The target is a DUF768 domain-containing protein from an unclassified Bosea, possibly a single domain of it.

Target sequence: MSERGVAFVERWIAENISSEDFLEQGVDARFDIFTRSALAAARQSGIPEGEILEEFPDLSSRMAEAVQGAADNELRRQVENDD

Starting nanobody, numbered sequentially along the chain: QVQLVESGGGLVQPGGSLRLSCVASGFTSSNYMMNWFRQAPGKEREFVAGVFVGEDYYYYADSVKGRFTVSRDDAKNTVYLQMNSLKPEDTGVYYCKRHDFDTAESLWGQGTQVTVSS

This is the structural model for those sequences.
Amino acid sequence: MSERGVAFVERWIAENISSEDFLEQGVDARFDIFTRSALAAARQSGIPEGEILEEFPDLSSRMAEAVQGAADNELRRQVENDD
Amino acid sequence: QVQLVESGGGLVQPGGSLRLSCVASGFTSSNYMMNWFRQAPGKEREFVAGVFVGEDYYYYADSVKGRFTVSRDDAKNTVYLQMNSLKPEDTGVYYCKRHDFDTAESLWGQGTQVTVSS
């Protein structure tokens, strides 16, 4: 288990994926692009790609979840602020 | 100094065309996305179209697919939104947003008004 690999990916997601990047329809090559960008950033920080992929065998699916989660959180926040 | 400046908005009749420009200055990265958003009065801002510049990959909301086209001129650091077959429901303030994957920074332009009306 790579605690630094998990921490890096989750931080990268928090910094680079936001609710306005949300797309609902179709196969979205953006998730593959997010995967490649995150792995490149990890490599520049000294974390080998294999270490991350051990923890995230399907990193693009994690990216898709992150986009959907950001959209869901934003909707919930907007409902709460409309009080 | 980093800046995004939209231009090209205006008043146009239904069925007409406009081309919006988003000029970026002060940026050094080639790994970014440039997205167009719009906001009509009384509505939330919505995604319209965009491009991952480093991957040359373009994407569109269903409501504009086939009518709007994103393009770019890298020598001028400009991304365009060509809007054809305009409808009254396309009325709103159009914003460009740039997200840089090397710095994790986002920047919004100030917007340009598009009005589609008889």

All structures and binding effects here are computed rather than measured, and they could be mistaken.

## Design 1

Is a nanobody with Met33 to Ala, Gly54 to Pro and Glu105 to Thr predicted to be better, worse or tied?

Result: Worse, so the starting design remains the incumbent.

Met33 in CDR1 rests against the target's Asp21, while Gly54 in CDR2 and Glu105 in CDR3 have no steady partner. The variant cannot be placed reliably. Alanine's short reach or proline's rigid backbone could be responsible.

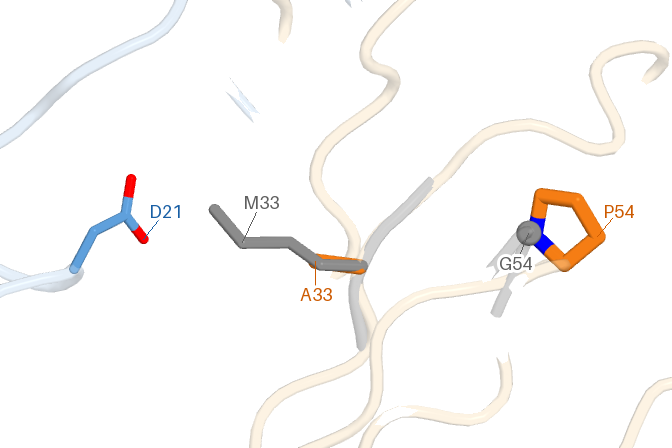
Met33 to Ala and Gly54 to Pro near the target's Asp21, overlaid on the earlier pose, with old side chains gray, new ones orange and target residues blue. Here and below, any dashes link polar atoms that lie close in one sampled model; some don't hold up in repeat predictions, and the text doesn't count them.

## Design 2

If the binder carried Glu55 to Tyr, Ala104 to His and Glu105 to Thr, would its predicted binding get stronger?

Result: No, it would weaken instead.

Glu55 in CDR2 lies against the target's Ile33 and forms a salt bridge with its Arg36, which neutral tyrosine cannot preserve. Ala104 in CDR3 touches the target's Glu15, where histidine may be too bulky. Either could matter, but the new binding position is uncertain.

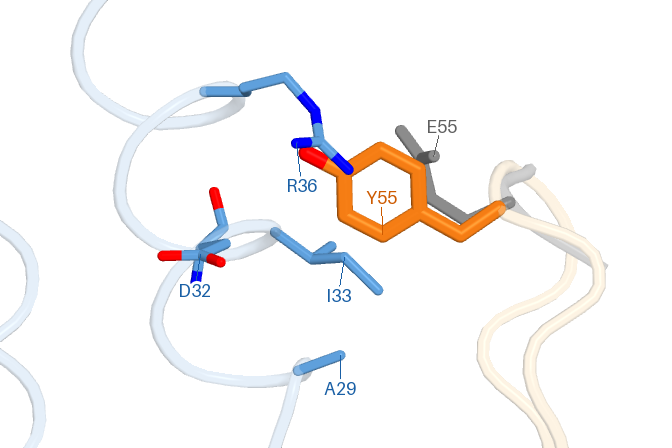
Glu55 to Tyr overlaid on the earlier pose, near the target's Ile33 and Arg36.

## Design 3

Are Tyr57 to Trp and Tyr59 to Phe predicted to make the binder stickier?

Result: No, likely less sticky.

In CDR2, Tyr57 covers the target's Ala29 and Ile33, and Tyr59 meets its Leu23 and Arg30. Both replacements stay aromatic, yet no dependable pose emerges. The larger ring at 57 or the missing hydroxyl at 59 might be the cause.

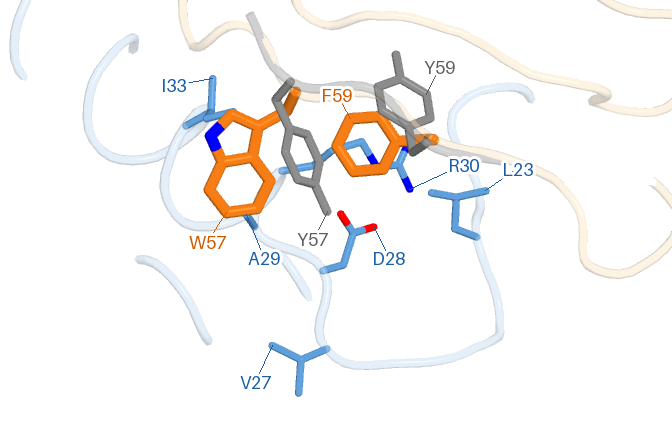
Tyr57 to Trp and Tyr59 to Phe overlaid on the earlier pose, near the target's Leu23, Ala29, Arg30 and Ile33.

## Design 4

Is the binder expected to bind better with Met33 to Lys and Tyr57 to Thr?

Result: Yes, better, and this becomes the incumbent.

Where methionine merely touched the target's Asp21, Lys33 forms a salt bridge. The smaller Thr57 keeps the target's Ile33 but loses its Ala29, and the binder's Asn31 gains a hydrogen bond to the target's Ser37. Pairing opposite charges is a plausible source of the gain, though neither mutation is tested alone.

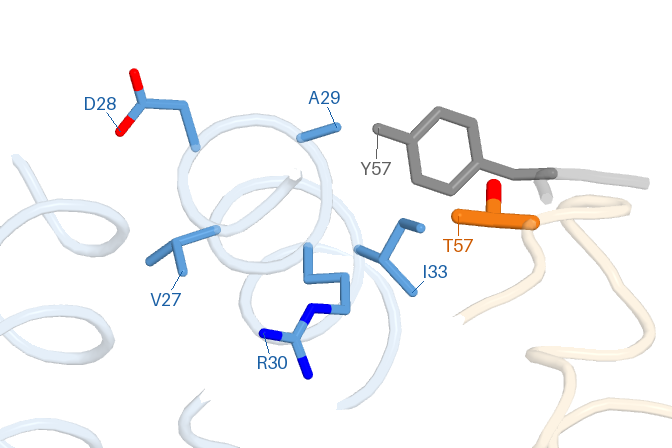
Tyr57 to Thr beside the target's Ala29, Arg30 and Ile33.

## Design 5

Is Phe101 to Val bad news for predicted binding?

Result: Yes, binding suffers badly.

This CDR3 ring sits against the target's Trp12, Asn16, Phe34 and Ser37. Valine is also hydrophobic, but short and branched, and the variant has no convincing pose. The lone mutation suggests that this partly aromatic patch needs a broad side chain to cover it.

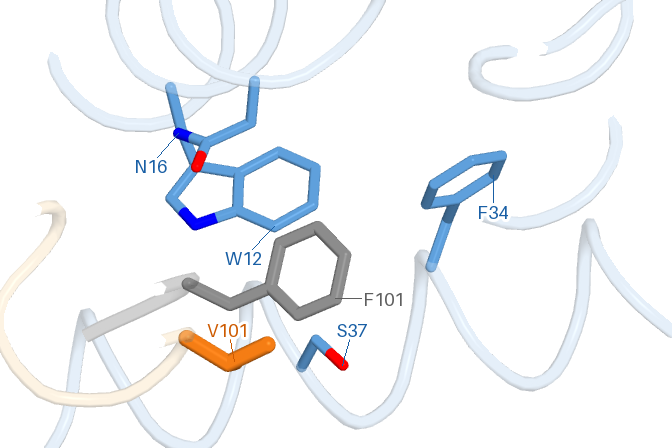
Phe101 to Val overlaid on the earlier pose, by the target's Trp12, Asn16, Phe34 and Ser37.

## Design 6

Better, worse or tie: what is the prediction for Glu55 to Tyr, Lys97 to Ile and Ala104 to Val?

Result: Far worse.

Two salt bridges lose their binder halves: Glu55 with the target's Arg36, and Lys97 in CDR3 with the target's Glu20. Valine also adds bulk beside the target's Glu15. Stranding those charges is probably costly, but the variant's placement is too uncertain to tell.

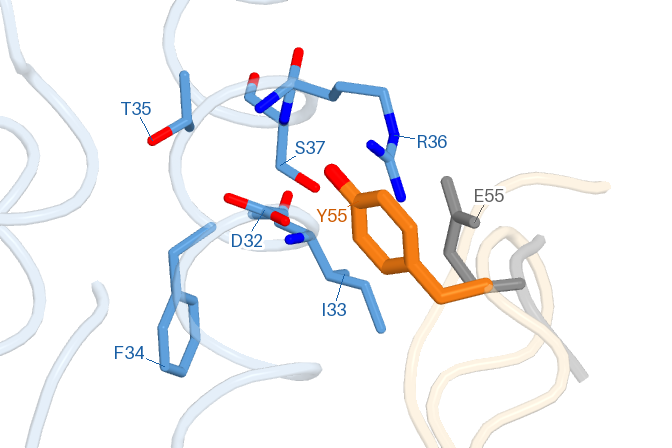
Glu55 to Tyr overlaid on the earlier pose, near the target's Ile33, Arg36 and Ser37.

## Design 7

With Gly54 to Leu, Thr57 to Tyr and Phe101 to Tyr, would modelled binding get stronger?

Result: Yes, it would, and all three carry forward.

The restored Tyr57 reaches the target's Ala29 and Arg30 as well as Ile33. Tyr101 keeps a ring against the target's Trp12, Asn16 and Phe34, though it loses Ser37. Leu54 finds no steady partner. Broader coverage at 57 may help, but the credit belongs to the set.

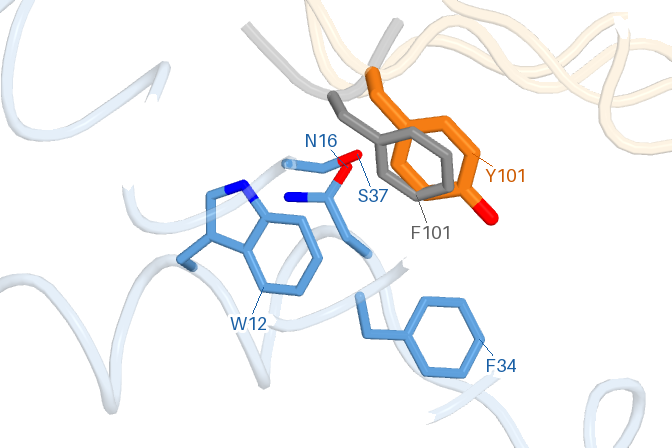
Phe101 to Tyr among the target's Trp12, Asn16, Phe34 and Ser37.

## Design 8

Is Ala104 to Glu expected to make the binder stickier?

Result: No, likely much less sticky.

Ala104 only grazes the target's Glu15 and Asn16. Glutamate brings a longer, negative side chain toward an already acidic spot, so repulsion or crowding is a reasonable guess. There is no trustworthy pose to confirm either.

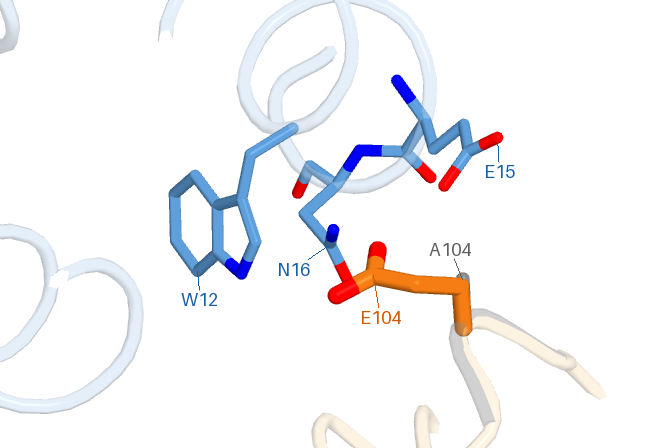
Ala104 to Glu overlaid on the earlier pose, near the target's Trp12, Glu15 and Asn16.

## Design 9

Does the binder bind better with Tyr59 to Ile, according to the prediction?

Result: Yes, better, making it the new incumbent.

Tyr59 lay against the target's Leu23 and Arg30. Ile59 instead meets the target's loop residue Glu24, as does the binder's framework Phe47. The binder's Asn31 nestles against the target's Ser37 and adds a hydrogen bond to its backbone. Meanwhile, Tyr57 loses the target's Arg30 and Tyr101 its Phe34. The compact, branched side chain seems to let the interface settle differently.

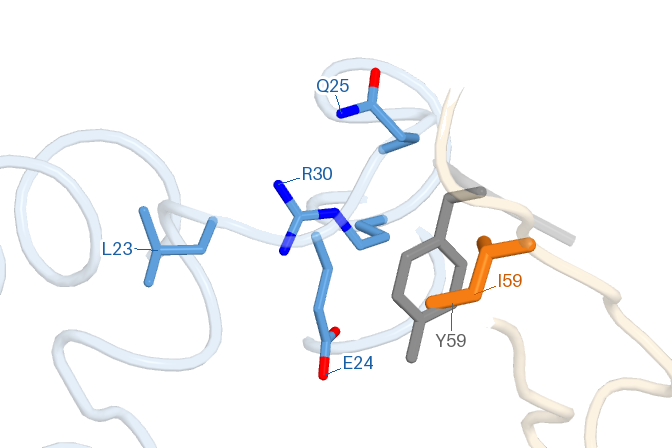
Tyr59 to Ile near the target's Leu23, Glu24, Gln25 and Arg30.

## Design 10

Does Ser30 to Asp spell trouble for predicted binding?

Result: Yes, binding suffers greatly.

Neither residue at this CDR1 position steadily touches the target. Next door, however, Asn31 loses its hydrogen bonds and packing with the target's Ser37. Phe47 picks up the target's Leu23 and Ile59 its Arg30, evidently without compensating. The added charge may disturb the loop or be unwelcome near an acidic target.

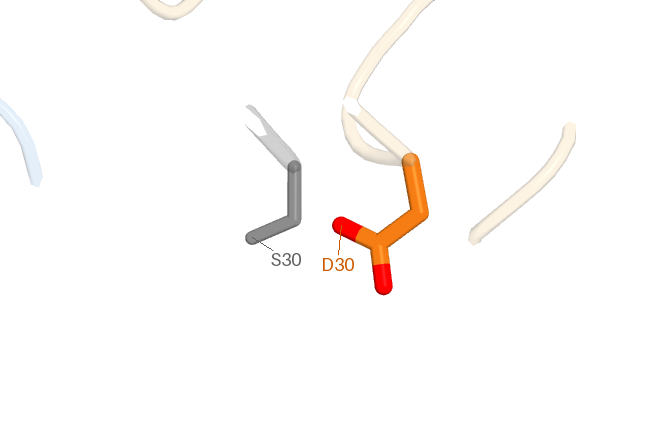
Ser30 to Asp, with no target residue close enough to draw.

## Design 11

How does the prediction rate Asn35 to Arg, Phe52 to Asn and Tyr57 to Ile: better, worse or tie?

Result: Far worse.

In CDR1, Arg35 trades asparagine's hydrogen bond to the target's Glu24 for salt bridges with Glu20, Asp21 and Glu24. But CDR2's Phe52 had covered the target's Arg30, Ile33 and Phe34, and Asn52 only brushes Glu24. Ile57 also leaves the target's Ala29 and Ile33 for Glu24, and the pose shifts. Extra charge pairs apparently cannot make up for the lost hydrophobic cover.

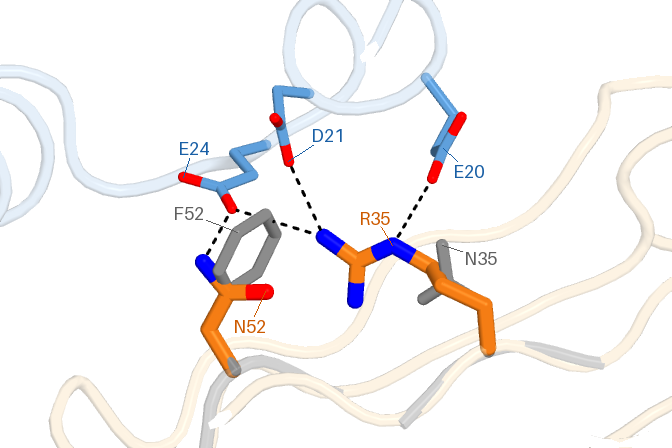
Asn35 to Arg and Phe52 to Asn near the target's Glu20, Asp21 and Glu24, with the old binder overlaid on the new pose.

## Design 12

Would Asn35 to Asp, Asp100 to Gly and Tyr101 to Ser strengthen predicted binding?

Result: No, it would weaken sharply.

Aspartate puts a negative charge where Asn35 bonded to the target's Glu24. Glycine may loosen CDR3, where Asp100 skimmed the target's Asn16. Serine removes the ring lying against the target's Trp12, Asn16 and Ser37. With the binder's position unresolved, all three are suspects.

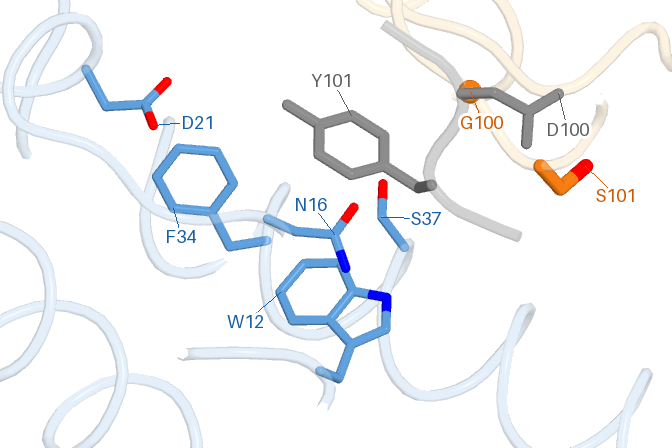
Tyr101 to Ser and Asp100 to Gly overlaid on the earlier pose, near the target's Trp12, Asn16 and Ser37.

## Design 13

Should we expect a stickier binder from Tyr57 to Thr and Tyr101 to Ile?

Result: No, likely far less sticky.

The rings facing the target's Ala29 and Ile33 on one side and its Trp12 on the other both disappear, and no reliable pose remains. Thr57 appeared in an improved design, while Val101 alone was damaging, so suspicion falls more on Ile101.

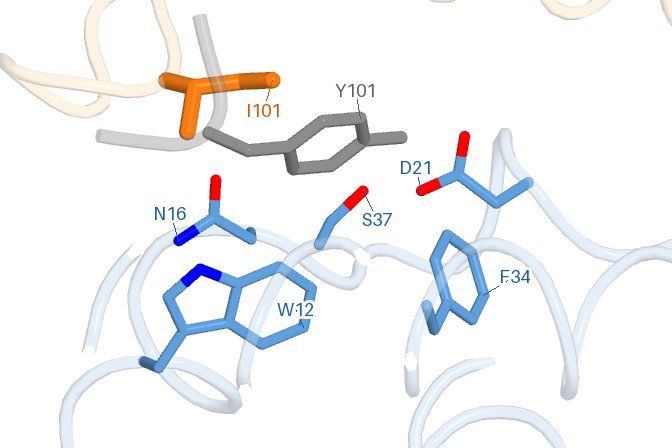
Tyr101 to Ile near the target's Trp12, Asn16, Phe34 and Ser37.

## Design 14

Is modelled binding better with Phe52 to Ile, Ile59 to Asn and Tyr101 to Ile?

Result: No, much worse.

The binder gives up its rings against the target's Phe34 and Trp12, and a polar residue replaces the isoleucine beside the target's Glu24. It cannot be positioned with confidence. This fits a need for aromatic surface, without isolating any one mutation.

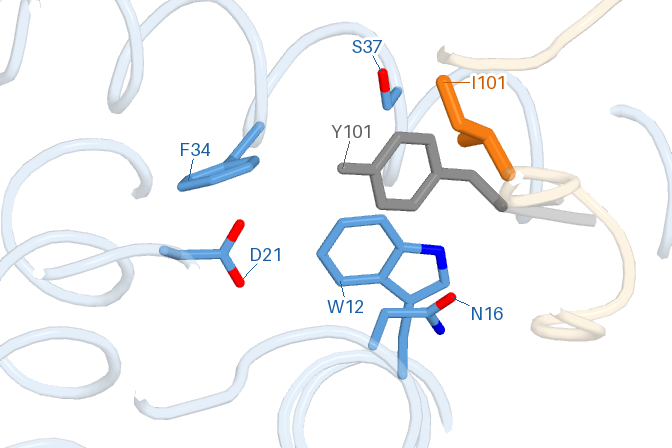
Tyr101 to Ile overlaid on the earlier pose, near the target's Trp12, Asn16 and Phe34.

## Design 15

Are Phe52 to Ile and Leu54 to Ile bad news for computed binding?

Result: Yes, binding suffers heavily.

Ile52 keeps the target's Ile33 but loses Arg30 and Phe34. Position 54 stays marginal, grazing the target's Ser37 and Ala40 instead of Arg36 and Ala40. Both Asn31 and Glu55 lose a hydrogen bond to the target's Ser37, though Tyr57 regains its Arg30. The missing ring looks the likelier cause.

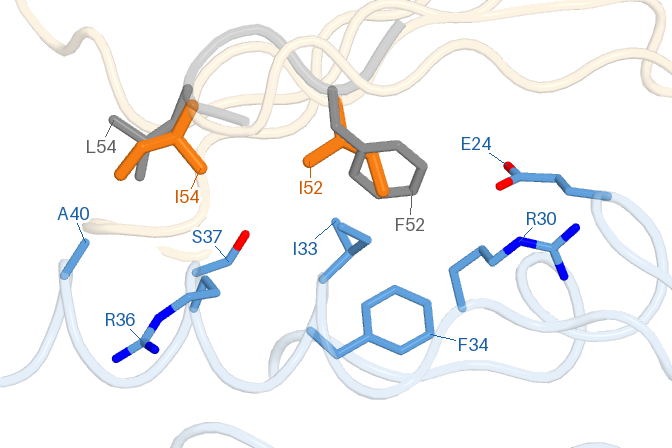
Phe52 to Ile and Leu54 to Ile near the target's Arg30, Ile33, Phe34, Ser37 and Ala40.

## Design 16

Is the variant with Lys33 to Ile, Ile59 to Tyr and Tyr101 to Phe predicted to be better, worse or tied?

Result: Far worse.

The binder's Ile33 touches the target's Phe22 but forfeits lysine's salt bridges with Asp21 and Glu24. Tyr59 has no steady partner. Phe101 keeps tyrosine's contacts and adds the target's Phe22 and Phe34, yet the pose shifts and framework Phe37 leaves the target's Glu20. The changes at 33 and 59 probably outweigh the extra packing.

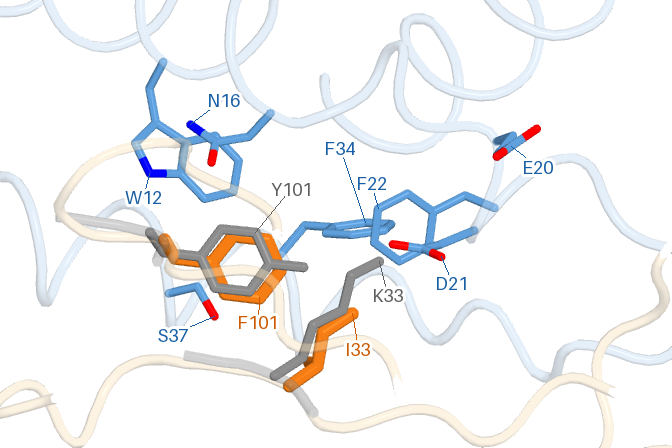
Tyr101 to Phe and Lys33 to Ile near the target's Trp12, Asp21, Phe22 and Phe34.

## Design 17

If the binder carried Ile59 to Leu, would its predicted binding get stronger?

Result: No, it would weaken considerably.

Leucine is the same size but branches farther from the backbone. It leaves the target's Glu24 and only skims Leu23 and Arg30. Phe47 loses Glu24 too, and Asn31 loses its packing and backbone bond with the target's Ser37, although Tyr101 regains the target's Phe34. Much of Design 9's rearrangement reverses, suggesting that shape matters here.

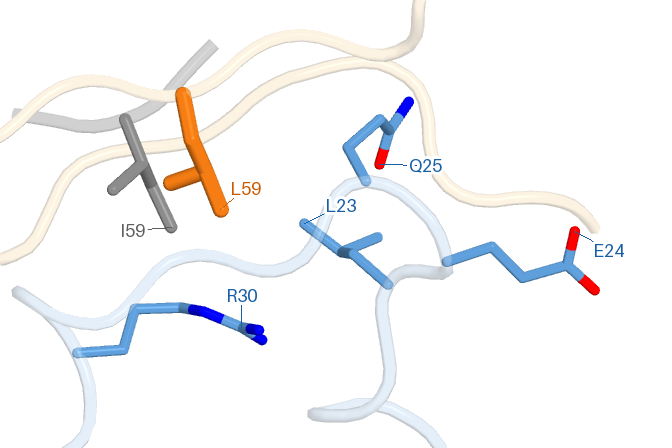
Ile59 to Leu near the target's Leu23, Glu24, Gln25 and Arg30.

## What this target wants

The best design overall is Design 9: QVQLVESGGGLVQPGGSLRLSCVASGFTSSNYKMNWFRQAPGKEREFVAGVFVLEDYYIYADSVKGRFTVSRDDAKNTVYLQMNSLKPEDTGVYYCKRHDYDTAESLWGQGTQVTVSS

It carries Met33 to Lys, Gly54 to Leu, Tyr59 to Ile and Phe101 to Tyr. Its predicted binding is far better than the starting design's, with moderate confidence in the interface.

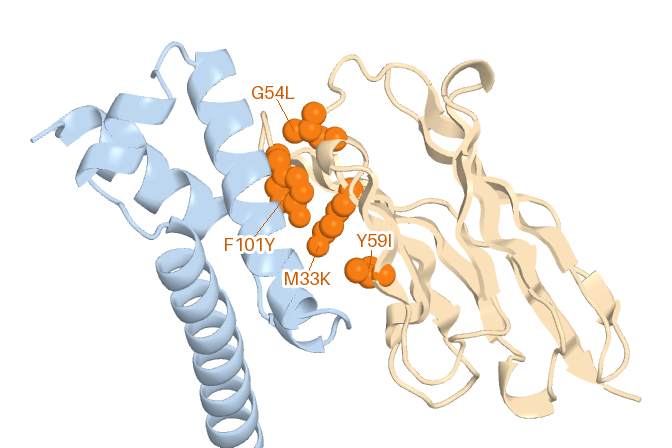
The final complex, with the target pale blue, the binder pale orange and side chains that differ from the start as orange spheres.

The predictions favor aromatic rings against the target's helices: Phe52 on Arg30, Ile33 and Phe34, Tyr57 on Ala29 and Ile33, and Tyr101 on Trp12, Asn16 and Ser37. The evidence is most direct at 101, while 57 is more forgiving.

The target's acidic Glu20, Asp21 and Glu24 suit the binder's Lys97 and Lys33, with neutral Asn35 as a hydrogen-bonding partner. Binder position 59 prefers isoleucine to tyrosine or leucine. The binder's Asn31 and Glu55 bond to the target's Ser37, and His99 to its Asn16. Small Ala104 fits beside the target's Glu15.

The predictions argue against removing the rings at binder positions 52 and 101, swapping the lysines for hydrophobic residues, or adding negative charge at 30 or 104.